# Reading a nanobody interface on a DUF370 protein, one substitution at a time

An aspartate on a target helix is the residue to watch here: it offers a negative charge in a site whose helices also carry several arginines. The target is a DUF370 domain-containing protein from Bacillota, and the binder is a nanobody. Structures and outcomes alike are computed, not measured: each change in binding reflects how a structure prediction model rates that variant's interface. Whether any of these designs really binds is unknown.

Target sequence: MYIHLGHVTLTALKNIVGIFDMDTATVQKATRNFLRQGEINHEIINVSNELPKTFVVCERKGVKKTYISPVAVGTLEKRLNRKL

Starting nanobody sequence: DVQLQASGGGSVQAGGSLRLSCVASQNVSDFLFIGWYRQVPGSQRERVALIFSEYTYYAGSVEGRFTISRDNAKNSIYLQMNNLKPEDSAVYYCRAQSDRPYWGQGTQVTVSS

Numbering simply runs along each chain, so it won't match the usual antibody schemes. The aspartate is the target's Asp23. In the starting model, the binder's Arg47 forms a salt bridge with it. CDR1 lies against the target's helices, while CDR2 reaches the strands and the loop from Asn49 to Pro52. This start is the first running best.

## p.Tyr57Trp

This substitution changes a CDR2 residue. Entry for the p.Tyr57Trp variant of this binder. Verdict: a much impaired binder, as predicted. The original Tyr57 hydrogen-bonds to the target's Asn46 and packs against Asn46, Asn49, Glu50, Leu51, Pro52 and Ile68. The model can't place Trp57 with confidence, so its new contacts are unreadable. A likely reason is that the bulkier tryptophan, which has no hydroxyl, suits this crowded spot less well. The start remains the running best.

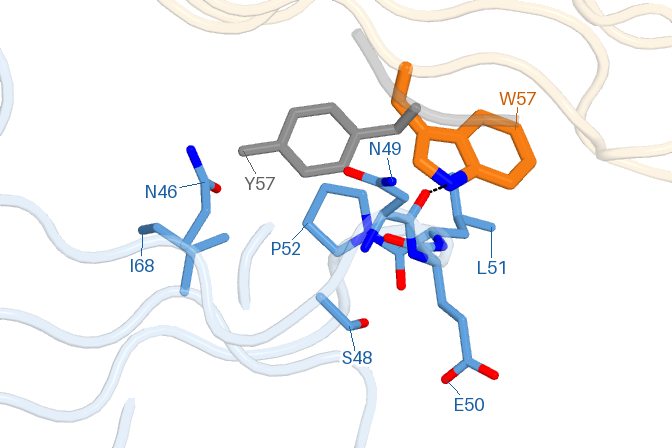
Close-up of p.Tyr57Trp, with the old side chain in gray, the new one in orange and target residues in blue, including Asn46, Leu51, Pro52 and Ile68. In every panel, a dashed line is a polar contact in that particular model; the text follows the consensus of the predictions, so the two can differ.

## p.Asp99Met

This one is in CDR3. The p.Asp99Met variant shows poorer predicted binding. In the starting model, Asp99 only grazes the target's Val27 and Arg32, and Met99 has no reliable position. Methionine removes a negative charge close to the positive Arg32, which may be what costs the design, even though the original contact is light. The start stays in place.

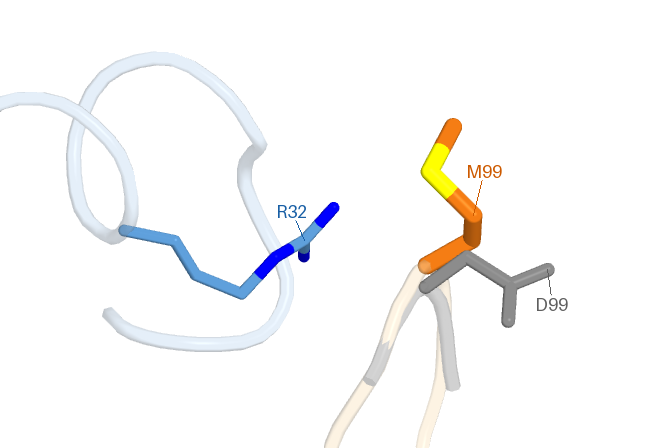
Close-up of p.Asp99Met beside the target's Arg32.

## p.Leu50Val/p.Phe52Leu

Both substitutions are in CDR2. p.Leu50Val/p.Phe52Leu predicted binding outlook: strongly negative. Leu50 packs on the target's Pro52, and Phe52 packs on Ile68. Neither replacement is placed with confidence. Both are smaller hydrophobic side chains, so the pair probably covers less of the target's nonpolar surface. The two changes arrive together, so the loss can't be pinned on either. The start carries on.

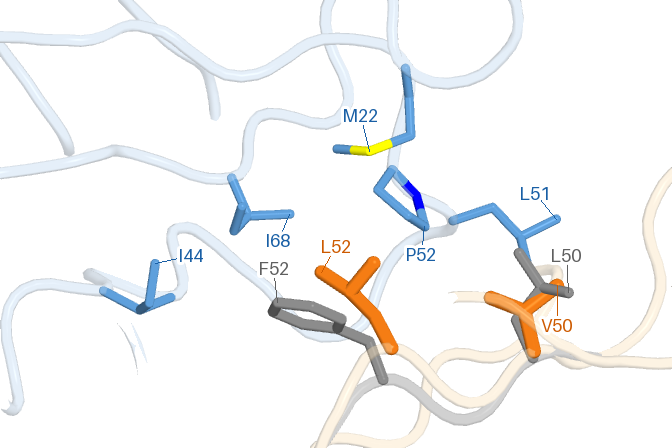
Close-up of p.Leu50Val/p.Phe52Leu, with the target's Met22, Ile44, Leu51, Pro52 and Ile68.

## p.Tyr55Arg/p.Gln97Val

Here one change is in CDR2 and the other in CDR3. p.Tyr55Arg/p.Gln97Val in the binder, when compared with the running best, produces looser predicted binding. Arg55 still packs on the target's Asn46, as Tyr55 does, and Val97 now packs on Arg32, which Gln97 only brushes. Elsewhere, the binder's Tyr37 gains a hydrogen bond to Asp23, and Arg95 gains a salt bridge to it. Against that, Tyr57 no longer packs on Ile68, Tyr58 loses its backbone pairing with Asn49, and Ser53 bonds to Glu39 through its backbone instead of its side chain. The losses in CDR2 may outweigh the gains, but the contacts don't settle it, nor do they separate the two substitutions. The start is kept.

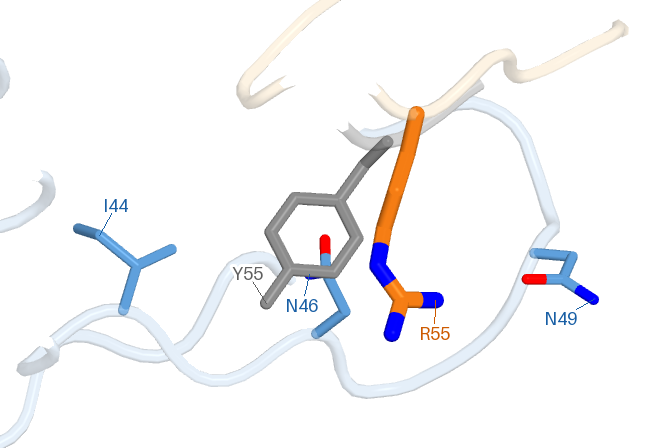
Close-up of p.Tyr55Arg, with the target's Ile44, Asn46 and Asn49.

## p.Leu50Asn/p.Asp99Ser

This variant pairs a CDR2 change with a CDR3 change. So, the p.Leu50Asn/p.Asp99Ser variant versus the running best: the variant is predicted to bind much weaker. Leu50 packs on the target's Pro52, and Asp99 lightly touches Val27 and Arg32. Neither new side chain gets a trustworthy position. Polar asparagine is a poor match for a proline surface, which may contribute, but serine also removes the charge at 99, so the blame is shared. The start still leads.

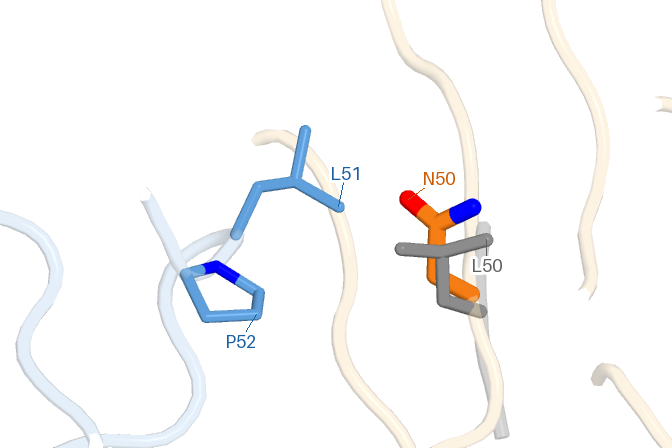
Close-up of p.Leu50Asn, with the target's Leu51 and Pro52.

## p.Asp30Glu/p.Tyr57Val

These substitutions fall in CDR1 and CDR2. Note: p.Asp30Glu/p.Tyr57Val is expected to weaken the complex with the target. Asp30 bonds to the target's Arg36 through its backbone, while Tyr57 has the broad set of contacts described above. Neither Glu30 nor Val57 is modelled confidently. Valine has neither the ring nor the hydroxyl of tyrosine, a plausible cause, though the change at 30 isn't tested separately. The start remains the reference.

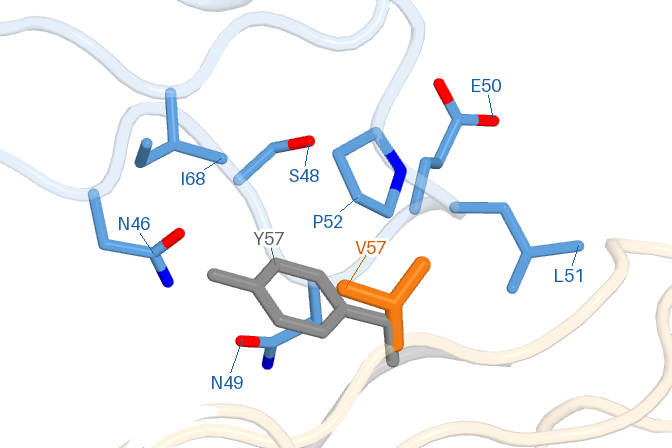
Close-up of p.Tyr57Val, the variant laid onto the earlier design's pose, with target residues including Asn46, Leu51, Pro52 and Ile68.

## p.Phe33Asn/p.Glu54Lys

One change is in CDR1, the other in CDR2. Entry for the p.Phe33Asn/p.Glu54Lys variant of this binder. Verdict: an improved binder, as predicted. Phe33 packs on the target's Met22 and Thr26, whereas Asn33 hydrogen-bonds to Asp23. Lys54 makes only the same faint contact with Glu39 as Glu54 does. Phe52 also gains packing on Met22, while Arg47 gives up its salt bridge with Asp23. Polar asparagine probably suits the charged Asp23 better than phenylalanine does, but the pair is never split, so Lys54 may matter too. This variant becomes the running best, and both substitutions are carried forward.

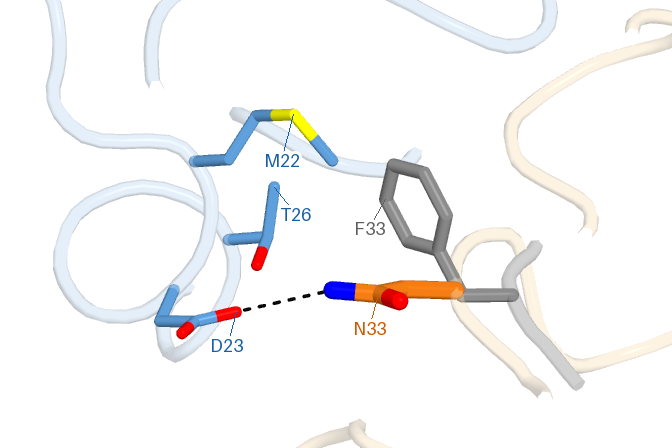
Close-up of p.Phe33Asn, with the target's Met22, Asp23 and Thr26.

## p.Asp99His

Position 99 in CDR3 changes again, now on the new background. The p.Asp99His variant shows much poorer predicted binding. His99 grazes the same target residues as Asp99, Val27 and Arg32, and the binder's Leu32 stops packing on Arg36. Since the direct contacts look alike, the lost negative charge near Arg32 is the likelier explanation. The running best is unchanged.

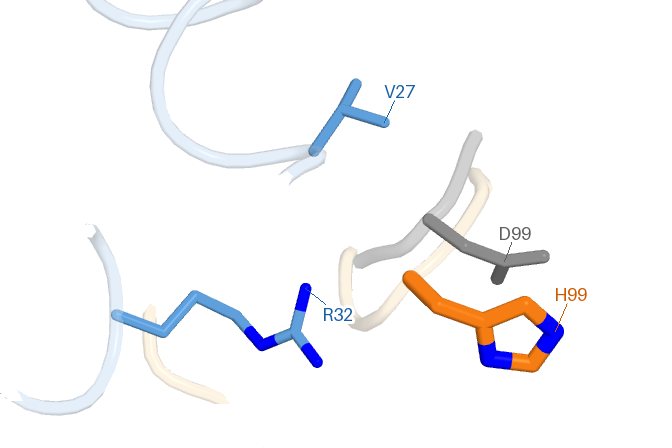
Close-up of p.Asp99His, with the target's Val27 and Arg32.

## p.Tyr57Glu/p.Arg95Lys

This variant alters CDR2 and CDR3 together. p.Tyr57Glu/p.Arg95Lys predicted binding outlook: strongly negative. In the running best, Tyr57 keeps its hydrogen bond to Asn46 and its wide packing, and Arg95 forms a salt bridge with the target's Asp23. Neither replacement has a dependable position. Glutamate lacks the aromatic ring, which may explain part of the drop. Lysine keeps the positive charge at 95, but its own effect can't be isolated. The running best holds.

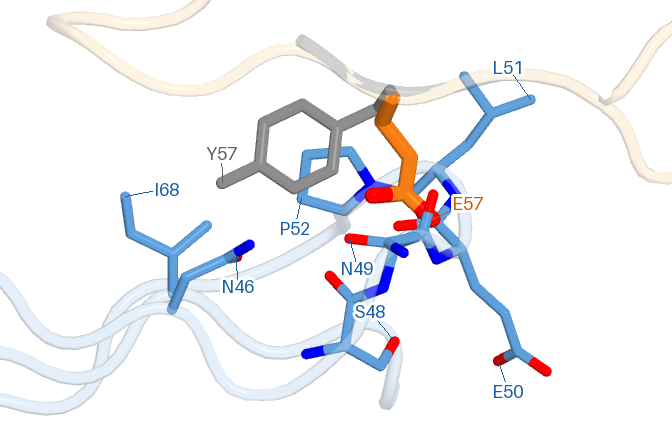
Close-up of p.Tyr57Glu, the variant laid onto the earlier design's pose, with target residues including Asn46, Glu50, Leu51 and Pro52.

## p.Leu50Phe/p.Tyr58Phe

Both changes are in CDR2. p.Leu50Phe/p.Tyr58Phe in the binder, when compared with the running best, produces looser predicted binding. Phe50 still packs on the target's Pro52, and Phe58 pairs with Asn49 backbone to backbone. Asn33 and Gln97 each gain a hydrogen bond to Thr26, and Arg47 regains its salt bridge with Asp23. In exchange, Arg47 loses its hydrogen bond to the backbone of Pro52, Ser29 loses its backbone bond to Arg36, and Leu32 stops packing on Arg36. These contacts don't explain the decline. The running best stays.

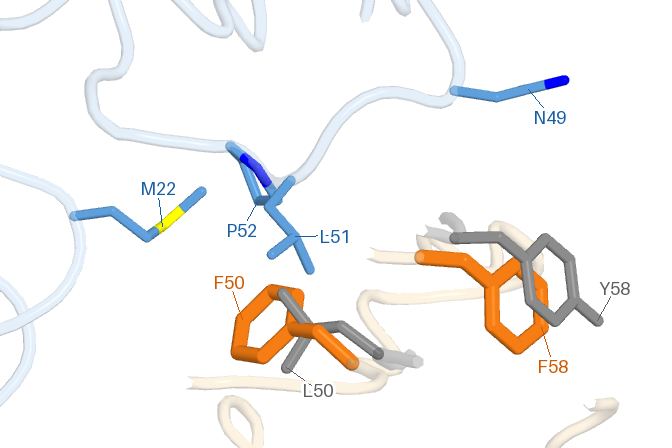
Close-up of p.Leu50Phe/p.Tyr58Phe, with the target's Met22, Asn49, Leu51 and Pro52.

## p.Ser53Ala/p.Tyr57Leu

Two CDR2 residues change here. So, the p.Ser53Ala/p.Tyr57Leu variant versus the running best: the variant is predicted to bind much weaker. Ser53 hydrogen-bonds to the target's Glu39 and packs on it, and Tyr57 bonds to Asn46. Neither new side chain is confidently placed. Both substitutions remove a hydroxyl, so those hydrogen bonds are probably lost, in unknown proportion. The running best is retained.

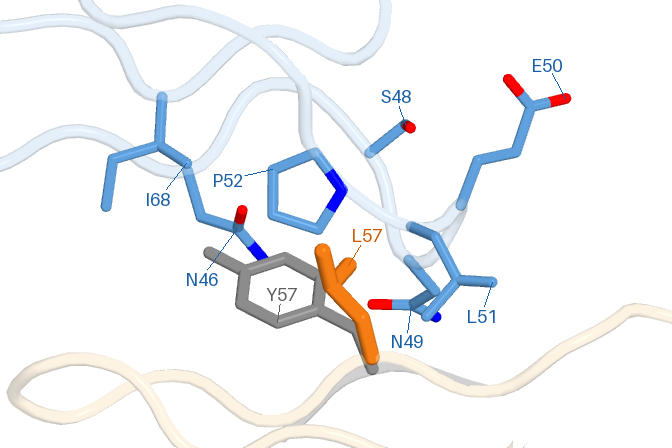
Close-up of p.Tyr57Leu, the variant laid onto the earlier design's pose, with target residues including Asn46, Asn49, Leu51 and Ile68.

## p.Ser53Asp

The same CDR2 serine now changes alone. Note: p.Ser53Asp is expected to weaken the complex with the target considerably. Ser53 bonds to and packs on Glu39, while Asp53 has no clear position. Aspartate puts a negative charge next to the negative Glu39, so repulsion is a reasonable guess. The running best doesn't move.

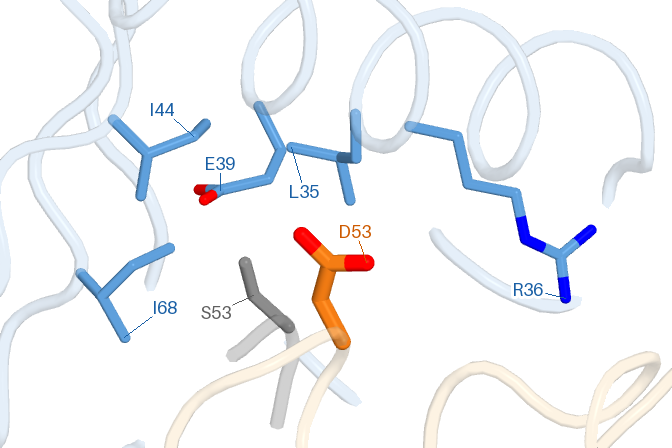
Close-up of p.Ser53Asp, with target residues including Arg36, Glu39 and Ile44.

## p.Arg95Ile

This is a single change in CDR3. Entry for the p.Arg95Ile variant of this binder. Verdict: a much impaired binder, as predicted. Arg95 forms a salt bridge with the target's Asp23. Ile95 can't be placed reliably, but an uncharged side chain cannot make that salt bridge, which probably accounts for the loss. The running best keeps Arg95.

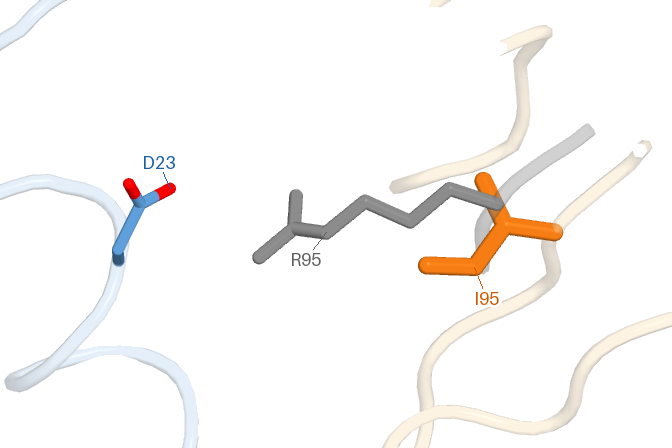
Close-up of p.Arg95Ile beside the target's Asp23.

## p.Gln97Ser

Position 97 is also in CDR3. The p.Gln97Ser variant shows poorer predicted binding. In the running best, the Gln97 side chain hydrogen-bonds to the backbone of the target's Asp23, whereas Ser97 makes no lasting contact. Ser29 also loses its backbone bond to Arg36. Serine is probably too short to replace glutamine here. The running best continues.

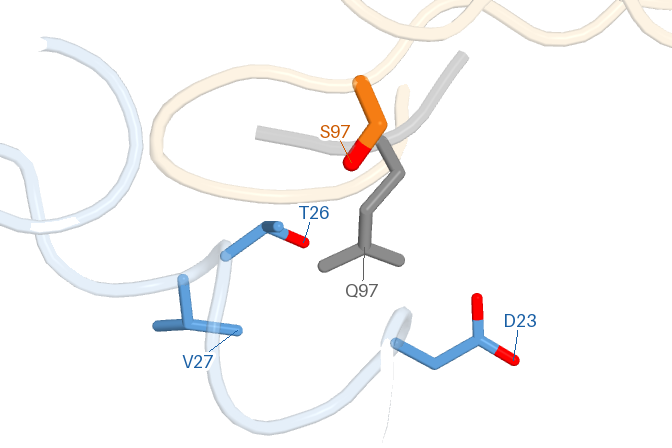
Close-up of p.Gln97Ser, with the target's Asp23, Thr26 and Val27.

## p.Ser29Lys

This substitution is in CDR1. p.Ser29Lys predicted binding outlook: negative. Ser29 bonds to the target's Arg36 through its backbone, and Lys29 has no stable contact with the target. Bringing a positive charge near the positive Arg36 may push the loop away. Ser29 stays in the running best.

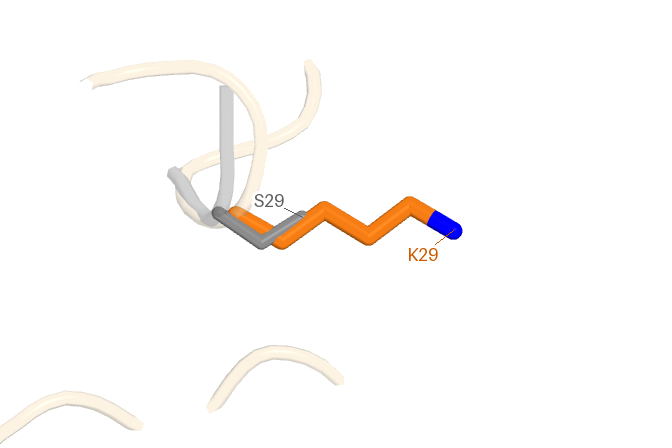
Close-up of p.Ser29Lys, where no target residue is close enough to be drawn.

## p.Gln97His

CDR3 position 97 changes once more. p.Gln97His in the binder, when compared with the running best, produces tighter predicted binding. His97 keeps the hydrogen bond to the backbone of the target's Asp23 and also packs on that residue, and the neighboring Ser98 now packs on Arg32. Histidine probably helps by staying polar while adding a ring. This variant becomes the running best.

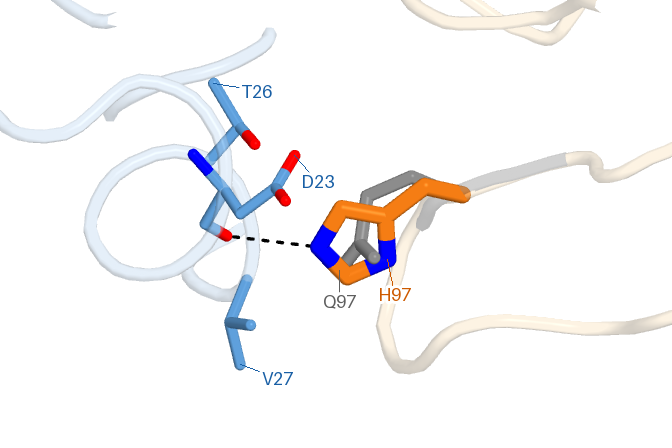
Close-up of p.Gln97His, with the target's Asp23, Thr26 and Val27.

## The resulting design

The overall best carries p.Phe33Asn/p.Glu54Lys/p.Gln97His. It is predicted to bind far better than the start, though the model is only moderately confident in its interface.

Final nanobody sequence: DVQLQASGGGSVQAGGSLRLSCVASQNVSDFLNIGWYRQVPGSQRERVALIFSKYTYYAGSVEGRFTISRDNAKNSIYLQMNNLKPEDSAVYYCRAHSDRPYWGQGTQVTVSS

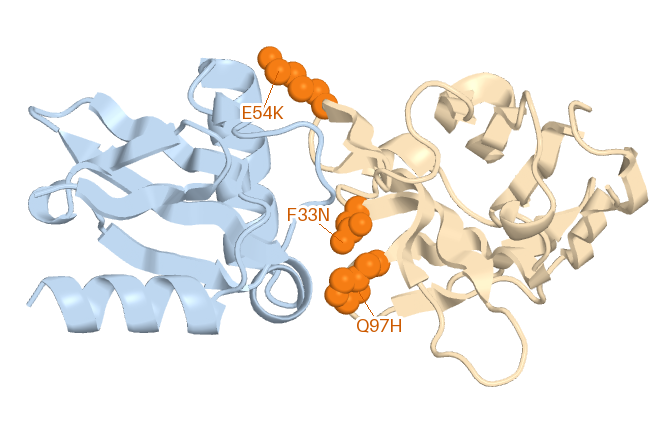
The whole final complex, with the target in pale blue, the binder in pale orange, and the side chains that differ from the start as orange spheres.

## What this target wants from a binder

Around the target's Asp23, the predictions favor positive or polar side chains. Arg95 supplies the charge, and replacing it with isoleucine alone is costly. At 97, histidine does best, glutamine is next, and serine falls short; valine is tried only alongside another change. Asn33 fits the same pattern, but its benefit is never separated from that of Lys54.

Near Arg32, keep the negative charge of Asp99: methionine and histidine each do worse on their own. By Arg36, avoid a lysine at 29.

On the strand-and-loop side, keep Tyr57. Tryptophan alone is much worse, and valine, glutamate and leucine all appear in losing pairs, so a ring with a hydroxyl looks like the right side chain. Ser53, facing Glu39, should stay small, polar and uncharged; aspartate is clearly unfavorable, while alanine loses only as part of a pair. Leu50 and Phe52 are best left as hydrophobic residues of their present size, a softer lesson because each is only ever changed alongside another residue.